# A nanobody against a bacterial MoaD/ThiS protein

Our target is a small bacterial protein of the MoaD/ThiS family, known for its sulfur carriers. The site combines an exposed hydrophobic patch with charged and polar edges.

Target sequence: MLTVRLTPHLKRFFPVPDEVQVDATTLPEMVQRLDDLWPGLGFYVVDERGALRENVAIWVDGTRLLDRSRFGEPVRDGAVVHVMQALSGG

Starting nanobody: QVQLVESGGGLVQAGGSLRLSCAASGFTSSQKVVHWYRQAPGKEREWVAAIIWISGKPHYADSVKGRFTISRDNAKNTVYLQMNSLKPEDTAVYYCNVLEYDSYGEIYEYWGQGTQVTVSS

The two are predicted to dock like this:
């Protein structure tokens, strides 16, 4: 079970709460669970091939995911994941 | 130019069926999701159903599950909402909504004009 925090920017498009709990053990699984809850939300995080978008930043328990090859690795139960897209911050 | 044109609304008796269409044009990305929303008088807009364009995976609100079916026709760039076993509670203006994502994941939102569905008892 992961606690996911999303940026307020997404509230323009999806009725997302400030945080949501999802039953996932990896970040790609987390993305799928979010997309199941709010169809289309997954494309905020990954492209059509399931790859993490280059301009998306993810923090797991306050530590930024810097090595994107680790996107598919297991995440501890109860982790807090923060996801943000830096498009307008460029 | 992106355009969304809904059609298929009308007056129908309870228990009846309607098929709504949302014809889409002008999209430059396959990364899109199509939603149907509805808004009844005096109520907030309510999400009804969605389809992920690439996969064709459908999603439904609990209130319509089992009665409504969303589908798409790639050749016609059209999304359908088949509404069966209609109830007076389904009376609303139905809106087609598309979220289109660019290569950076930036979201562009488009709305159709809406089509009225009226279900008489």
């Amino acid at each position: 079970m992961l606690t996911v925090r999303l940026t307020p920017h997404l509230k323009r498009f999806f009725p997302v709460p400030d945080e949501v709990q999802v039953d996932a053990t990896t970040l790609p699984e987390m993305v799928q669970r979010l997309d199941d809850l709010w169809p289309g939300l997954g494309f905020y995080v990954v492209d059509e091939r399931g790859a993490l978008r280059e301009n998306v930043a993810i923090w797991v328990d306050g530590t930024r995911l810097l090595d994107r090859s680790r996107f598919g690795e297991p995440v501890r139960d109860g982790a807090v994941v923060h996801v943000m897209q830096a498009l307008s911050g460029g | 130019q992106v355009q969304l044109v809904e059609s298929g609304g009308g007056l129908v008796q309870a228990g009846g069926s309607l098929r709504l269409s949302c014809a889409a044009s002008g999209f430059t990305s396959s990364q899109k999701v199509v939603h149907w929303y509805r808004q009844a008088p005096g109520k907030e807009r309510e999400w009804v159903a969605a389809i992920i364009w690439i996969s064709g995976k459908p999603h439904y609100a609990d209130s319509v599950k089992g009665r409504f079916t969303i589908s798409r026709d790639n050749a016609k760039n059209t999304v359908y909402l088949q509404m069966n076993s209609l109830k007076p509670e389904d009376t609303a203006v139905y809106y087609c909504n598309v979220l289109e994502y660019d290569s950076y994941g930036e979201i562009y939102e488009y709305w159709g004009q809406g089509t009225q569905v009226t279900v008489s008892s």

Every structure and effect we discuss comes from computer prediction, with nothing measured. Numbering is sequential along each chain, rather than by an antibody scheme.

The target's patch includes Phe13, Phe14, Pro39, Gly40, Phe43 and Tyr44. Asp35 and Asp36 form one edge, and Asp47, Glu48, Arg53 and Asn55 another. Each round mutates the nanobody and is compared with the baseline, our best design so far.

## CDR3 and the aromatic patch

We begin with Tyr101Phe + Gly105Tyr in CDR3, and predicted affinity decreases sharply. Tyr101 ordinarily lies against target Phe43 and hydrogen-bonds to the backbone of Gly40, while Gly105 makes a backbone bond to target Gln85. The variant has no reliable binding pose. Losing the hydroxyl or crowding the glycine's place could each be responsible.

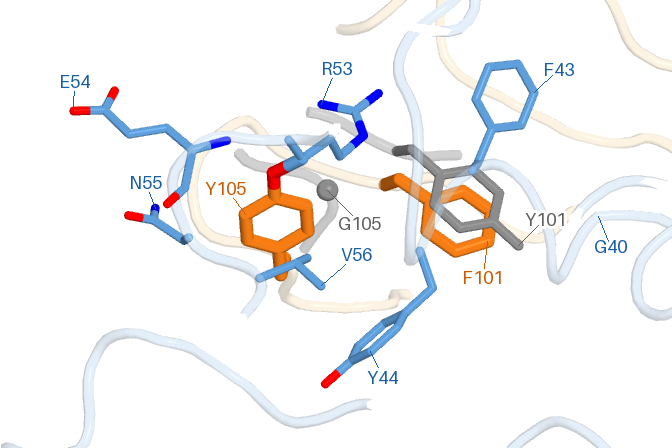
Tyr101Phe + Gly105Tyr near target Gly40, Phe43 and Asn55, with old side chains gray, new ones orange and target residues blue. Throughout, dashed lines are the polar contacts of just the one model drawn; the text counts only contacts that most of the models share.

Ile107Phe, also in CDR3, is predicted to be severely damaging. The isoleucine rests on target Phe13, but with a ring in its place the model finds no convincing complex. Both side chains are hydrophobic, so shape probably matters here.

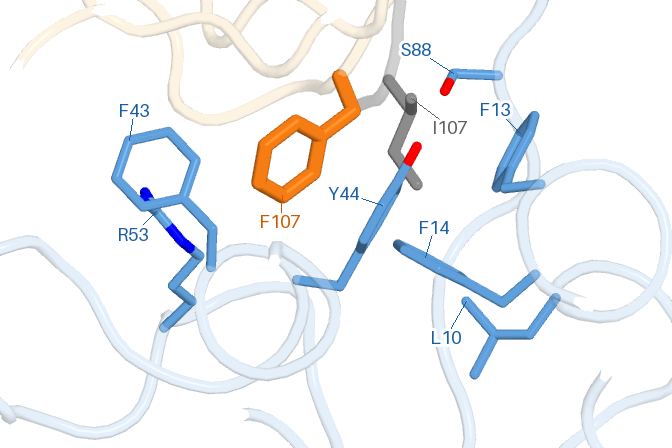
Ile107Phe beside target Phe13, Phe14 and Tyr44.

Ser30Arg + Ser103Gln ranks higher and becomes the baseline. Position 30, in CDR1, has no consistent target contact before or after, and position 103 keeps its backbone bond to target Arg53. Nanobody Tyr101 gains packing on target Gly40, but the mutated residues' own contacts do not explain the improvement.

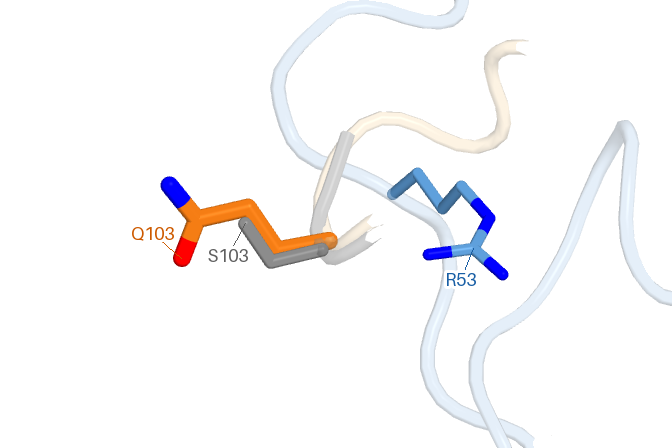
Ser103Gln beside target Arg53.

With Leu99Pro, predicted binding is greatly reduced. This CDR3 leucine covers target Phe13 and Phe14, and no dependable pose survives its replacement. Proline has less reach and constrains the backbone, which may disturb both the packing and the loop.

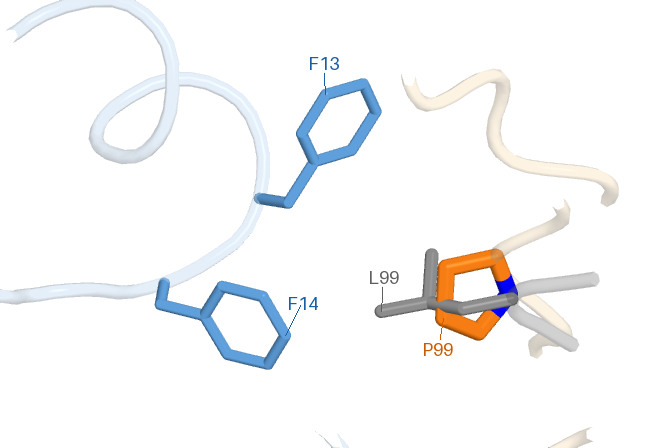
Leu99Pro beside target Phe13 and Phe14.

## CDR1 and the far side of CDR3

Arg30Asp + Gln31Glu ranks lower. Gln31 hydrogen-bonds to target Arg53; glutamate makes that a salt bridge and bonds to the backbone of target Glu48, but also lies near that residue's negative charge. Asp30 only grazes Glu48. Adding two acids beside an acidic loop may cost more than the bridge returns.

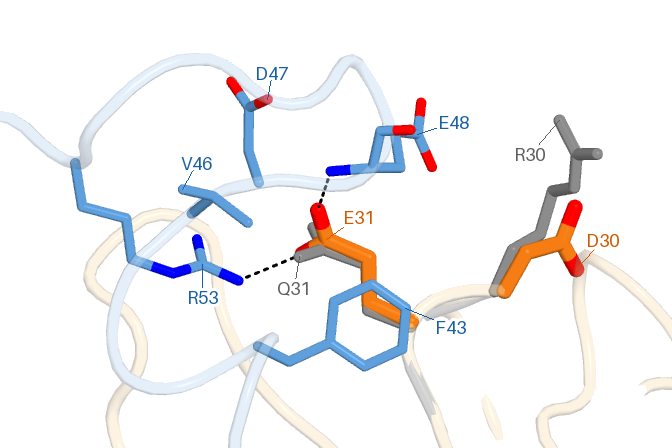
Arg30Asp + Gln31Glu near target Asp47, Glu48 and Arg53.

Gly105Leu + Ile107Val is predicted to be highly damaging, leaving no trustworthy pose. Gly105 brushes target Phe43, Tyr44, Arg53 and Gln85, where leucine may not fit. Valine, meanwhile, shortens the side chain facing target Phe13. We cannot separate the effects.

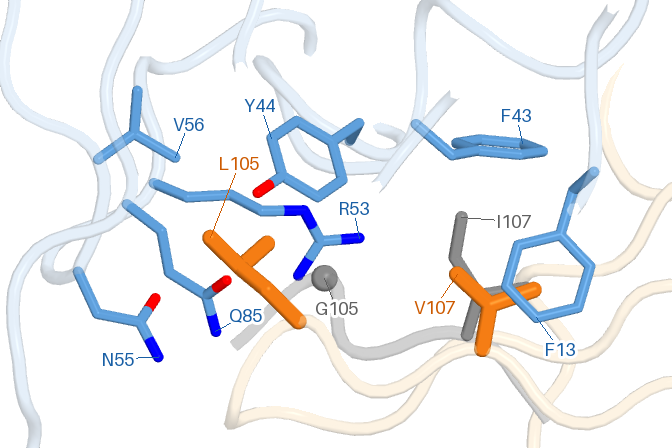
Gly105Leu + Ile107Val near target Phe13, Tyr44, Arg53 and Gln85.

For Gln31Arg + Ile107Leu, predicted affinity decreases steeply, and the binding mode is uncertain. Arginine puts a positive charge where glutamine bonded to target Arg53, while leucine moves the branch of the side chain that meets target Phe13. Either could hurt.

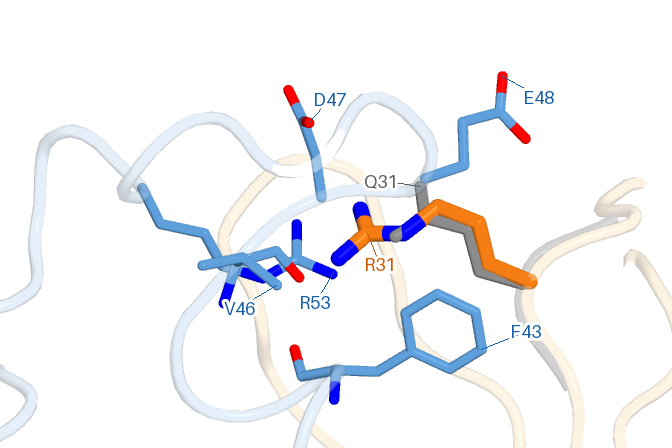
Gln31Arg near target Phe43, Glu48 and Arg53.

Asp102Thr + Ile107Trp ranks far lower, without a credible complex. Asp102 binds target Arg53 through its backbone, which threonine could in principle also do. Tryptophan is much bulkier than the isoleucine on target Phe13, echoing the phenylalanine result, though it is not tested alone.

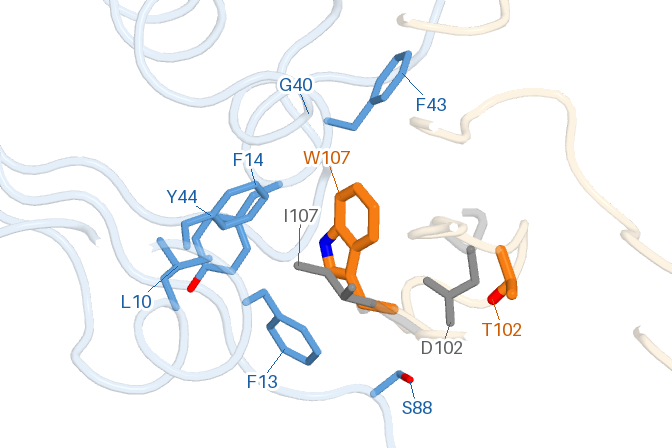
Asp102Thr + Ile107Trp, with target Phe13, Phe14 and Tyr44.

Gln31Glu by itself is predicted to be tolerated, with essentially no change, so the baseline stays. The salt bridge to target Arg53 replaces the hydrogen bond again, perhaps offset by repulsion from target Asp47 and Glu48. This points to Arg30Asp as the costly half of the earlier pair.

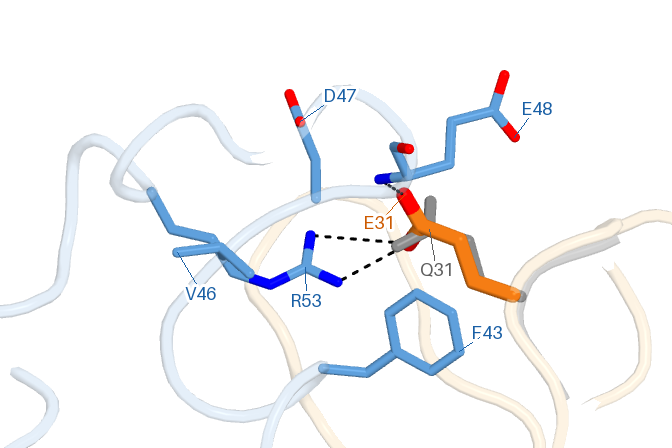
Gln31Glu among target Asp47, Glu48 and Arg53.

## Around the target's Pro39 and Phe43

Ile52Gln + Leu99Val greatly reduces predicted binding, and no clear pose emerges. Ile52, in CDR2, touches target Pro39 and Phe43, while Leu99 covers target Phe13 and Phe14. The longer glutamine may fit poorly, or valine may fall short of the rings.

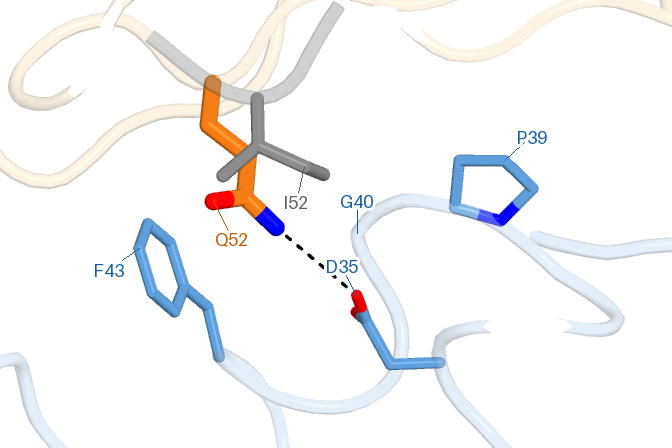
Ile52Gln beside target Pro39, Gly40 and Phe43.

Predicted affinity decreases with Tyr104Gln + Glu109Trp. Gln104 keeps a backbone bond to target Asn55, but loses tyrosine's packing there and its backbone bond to target Gln85. Trp109 leans on target Phe13 as glutamate did, so the larger ring finds no new partner.

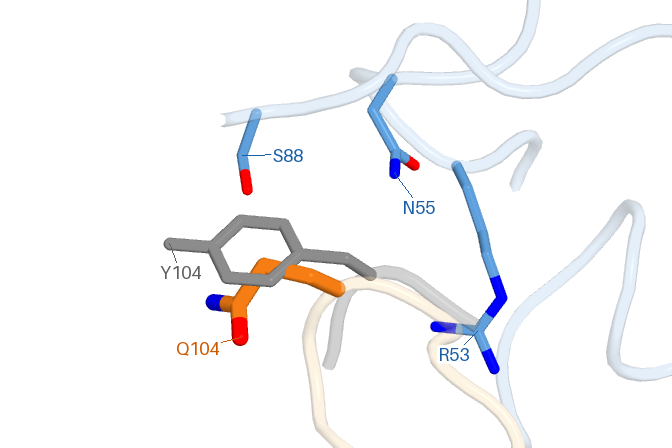
Tyr104Gln near target Arg53, Asn55 and Ser88.

Val33Arg + Tyr104Phe is predicted to be very damaging, and the complex cannot be placed reliably. Val33, in CDR1, sits against target Pro39 and Gly40, an awkward spot for a long, charged side chain. That seems a likelier cause than removing the hydroxyl from Tyr104, by target Asn55, but neither is isolated.

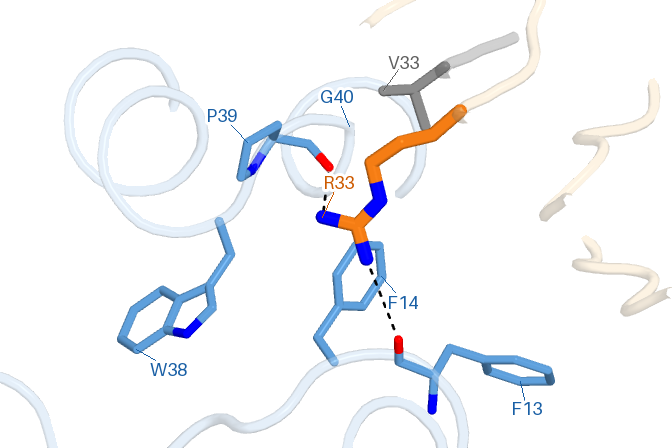
Val33Arg near target Phe14, Pro39 and Gly40.

Ile54Tyr + Tyr101His ranks much lower, with the pose again unresolved. A larger ring replaces the CDR2 isoleucine against target Glu48. Histidine is shorter than Tyr101 and may not preserve its packing on target Phe43 while reaching the Gly40 backbone.

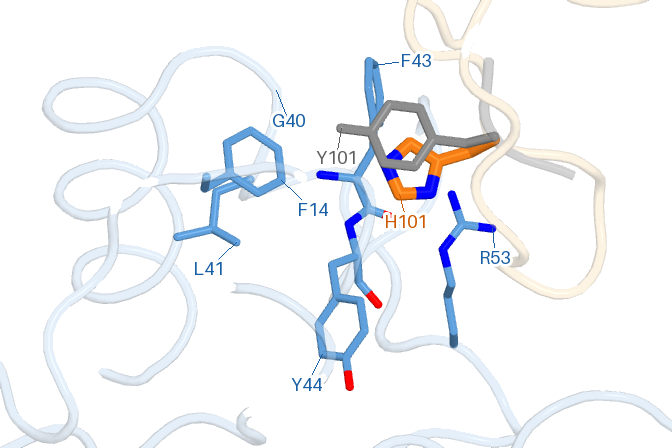
Tyr101His near target Gly40, Phe43 and Tyr44.

Ile52Asn is predicted to be advantageous, and we carry it forward. Asparagine keeps the contact with target Phe43 but gives up Pro39. Elsewhere, nanobody Val33 gains Phe43, and Leu99 loses target Phe13. A compact residue may let its neighbours settle differently, though the contacts offer no clear explanation.

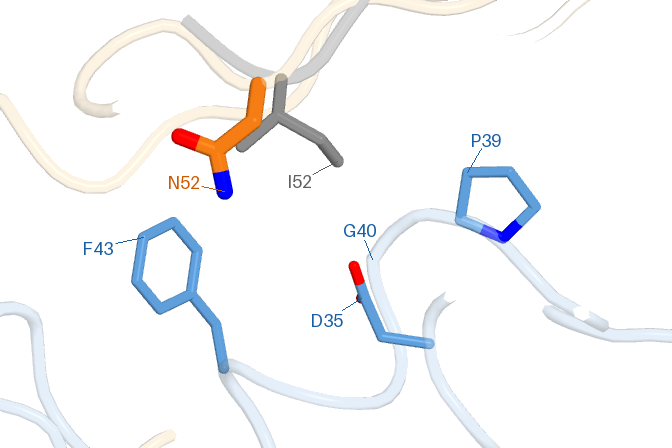
Ile52Asn beside target Pro39, Gly40 and Phe43.

## The charged and polar edges

With Gln31Asp + Ala50Phe, predicted binding is drastically reduced and no firm pose remains. Gln31 now hydrogen-bonds to both Glu48 and Arg53 on the target, and aspartate has less reach. Ala50, in CDR2, lies directly against target Pro39, where phenylalanine may lack room.

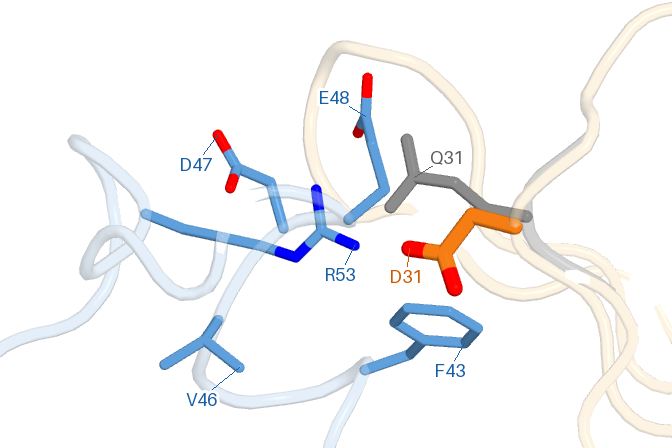
Gln31Asp near target Asp47, Glu48 and Arg53.

Tyr101Arg + Tyr104Ile lowers predicted affinity greatly. Here the nanobody shifts position. Arg101 bonds to the backbone of target Phe43 and Val46 instead of Gly40, and Ile104 keeps no lasting contact where tyrosine held target Asn55 and Gln85. Nanobody Gln31 loses its hydrogen bonds too. The new contacts apparently cannot make up for the old arrangement.

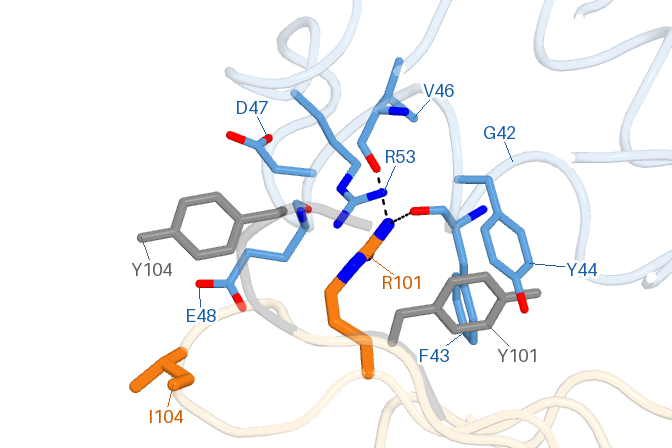
Tyr101Arg + Tyr104Ile, with target Phe43, Val46, Glu48 and Arg53.

Gln31Arg + His59Tyr ranks lower. Arg31 trades bonds to target Glu48 and Arg53 for bonds to the Phe43 and Val46 backbone, and lies close to Arg53's like charge. In CDR2, Tyr59 keeps target Pro39 and adds Asp35 and Asp36. However, nanobody His35 loses its bond to the Pro39 backbone, and Tyr104 loosens its hold. Those losses and the repulsion may outweigh the gains.

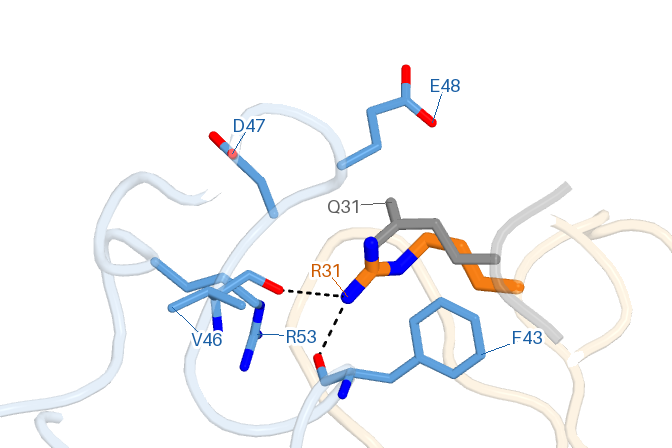
Gln31Arg near target Phe43, Val46 and Arg53.

Gln31Glu + Tyr104Ser increases predicted affinity, giving us a new baseline. Glu31 forms its salt bridge with target Arg53, still near Glu48's charge. Ser104 gives up tyrosine's packing and the target Gln85 bond, but hydrogen-bonds to target Asn55 through both backbone and side chain. Nanobody Ile107 also gains target Tyr44. The earlier neutral result for Gln31Glu hints that serine matters, but that test used a different baseline.

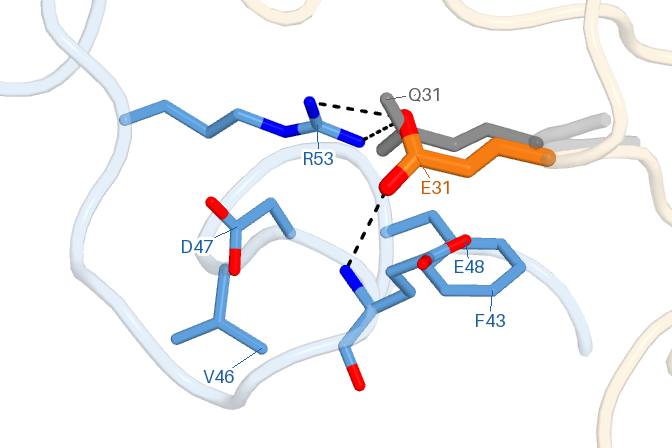
Gln31Glu beside target Phe43, Glu48 and Arg53.

Arg30Phe + His59Trp is predicted to be damaging. Arg30 by now forms a salt bridge with target Glu48, whereas phenylalanine makes no regular contact. Trp59 keeps target Pro39 and adds packing and backbone bonds at Asp35 and Asp36, while nanobody Ile54 loses target Phe43. The missing bridge is a plausible cause, although tryptophan may contribute.

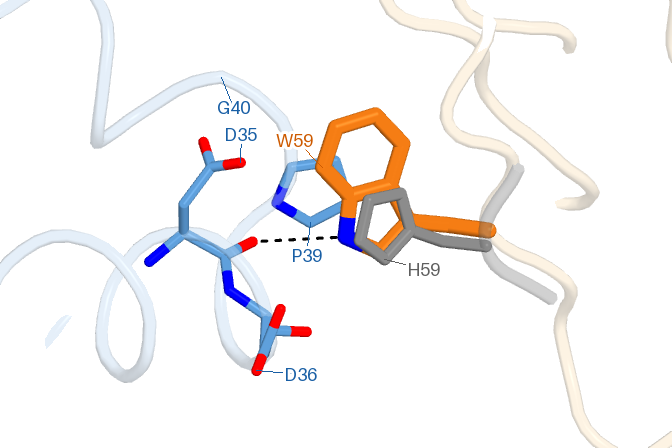
His59Trp near target Asp35, Asp36 and Pro39.

## What this target wants

The best design carries Ser30Arg + Gln31Glu + Ile52Asn + Ser103Gln + Tyr104Ser. It ranks far above the start, with a confidently predicted interface.

Final nanobody: QVQLVESGGGLVQAGGSLRLSCAASGFTSREKVVHWYRQAPGKEREWVAAINWISGKPHYADSVKGRFTISRDNAKNTVYLQMNSLKPEDTAVYYCNVLEYDQSGEIYEYWGQGTQVTVSS

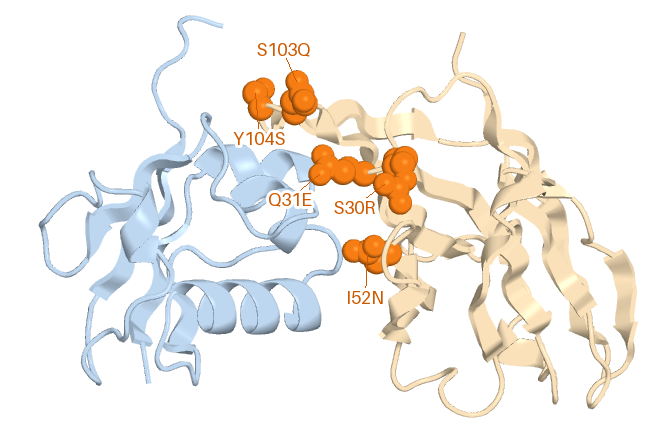
The whole complex, with the target pale blue, the nanobody pale orange and the side chains that differ from the start as orange spheres.

On the hydrophobic patch, the predictions favor keeping closely fitted nanobody side chains: Leu99 on target Phe14, Ile107 on Phe13 and Tyr44, and Tyr101 across Phe43 and Tyr44, bonded to the Gly40 backbone. Nearby, they favor compact residues in Val33, Ala50 and Asn52, with the nanobody's His35, Trp47 and His59 surrounding target Pro39.

At the edges, they favor paired charges: nanobody Arg30 with target Glu48, Glu31 with Arg53, and Lys57 with Asp36, although glutamine at 31 does about as well when compared directly. The backbone of nanobody residues 102 and 103 holds target Arg53, and a small polar Ser104 suits target Asn55.

The predictions argue against proline at nanobody position 99, phenylalanine at 107 and aspartate at 30 alongside Glu31. Bulk at 33, 50, 59 or 105, arginine at 31 and replacements for Tyr101 also fare poorly, though only ever tested in pairs. Above all, they favor preserving the central fit over reaching for extra contacts with larger side chains.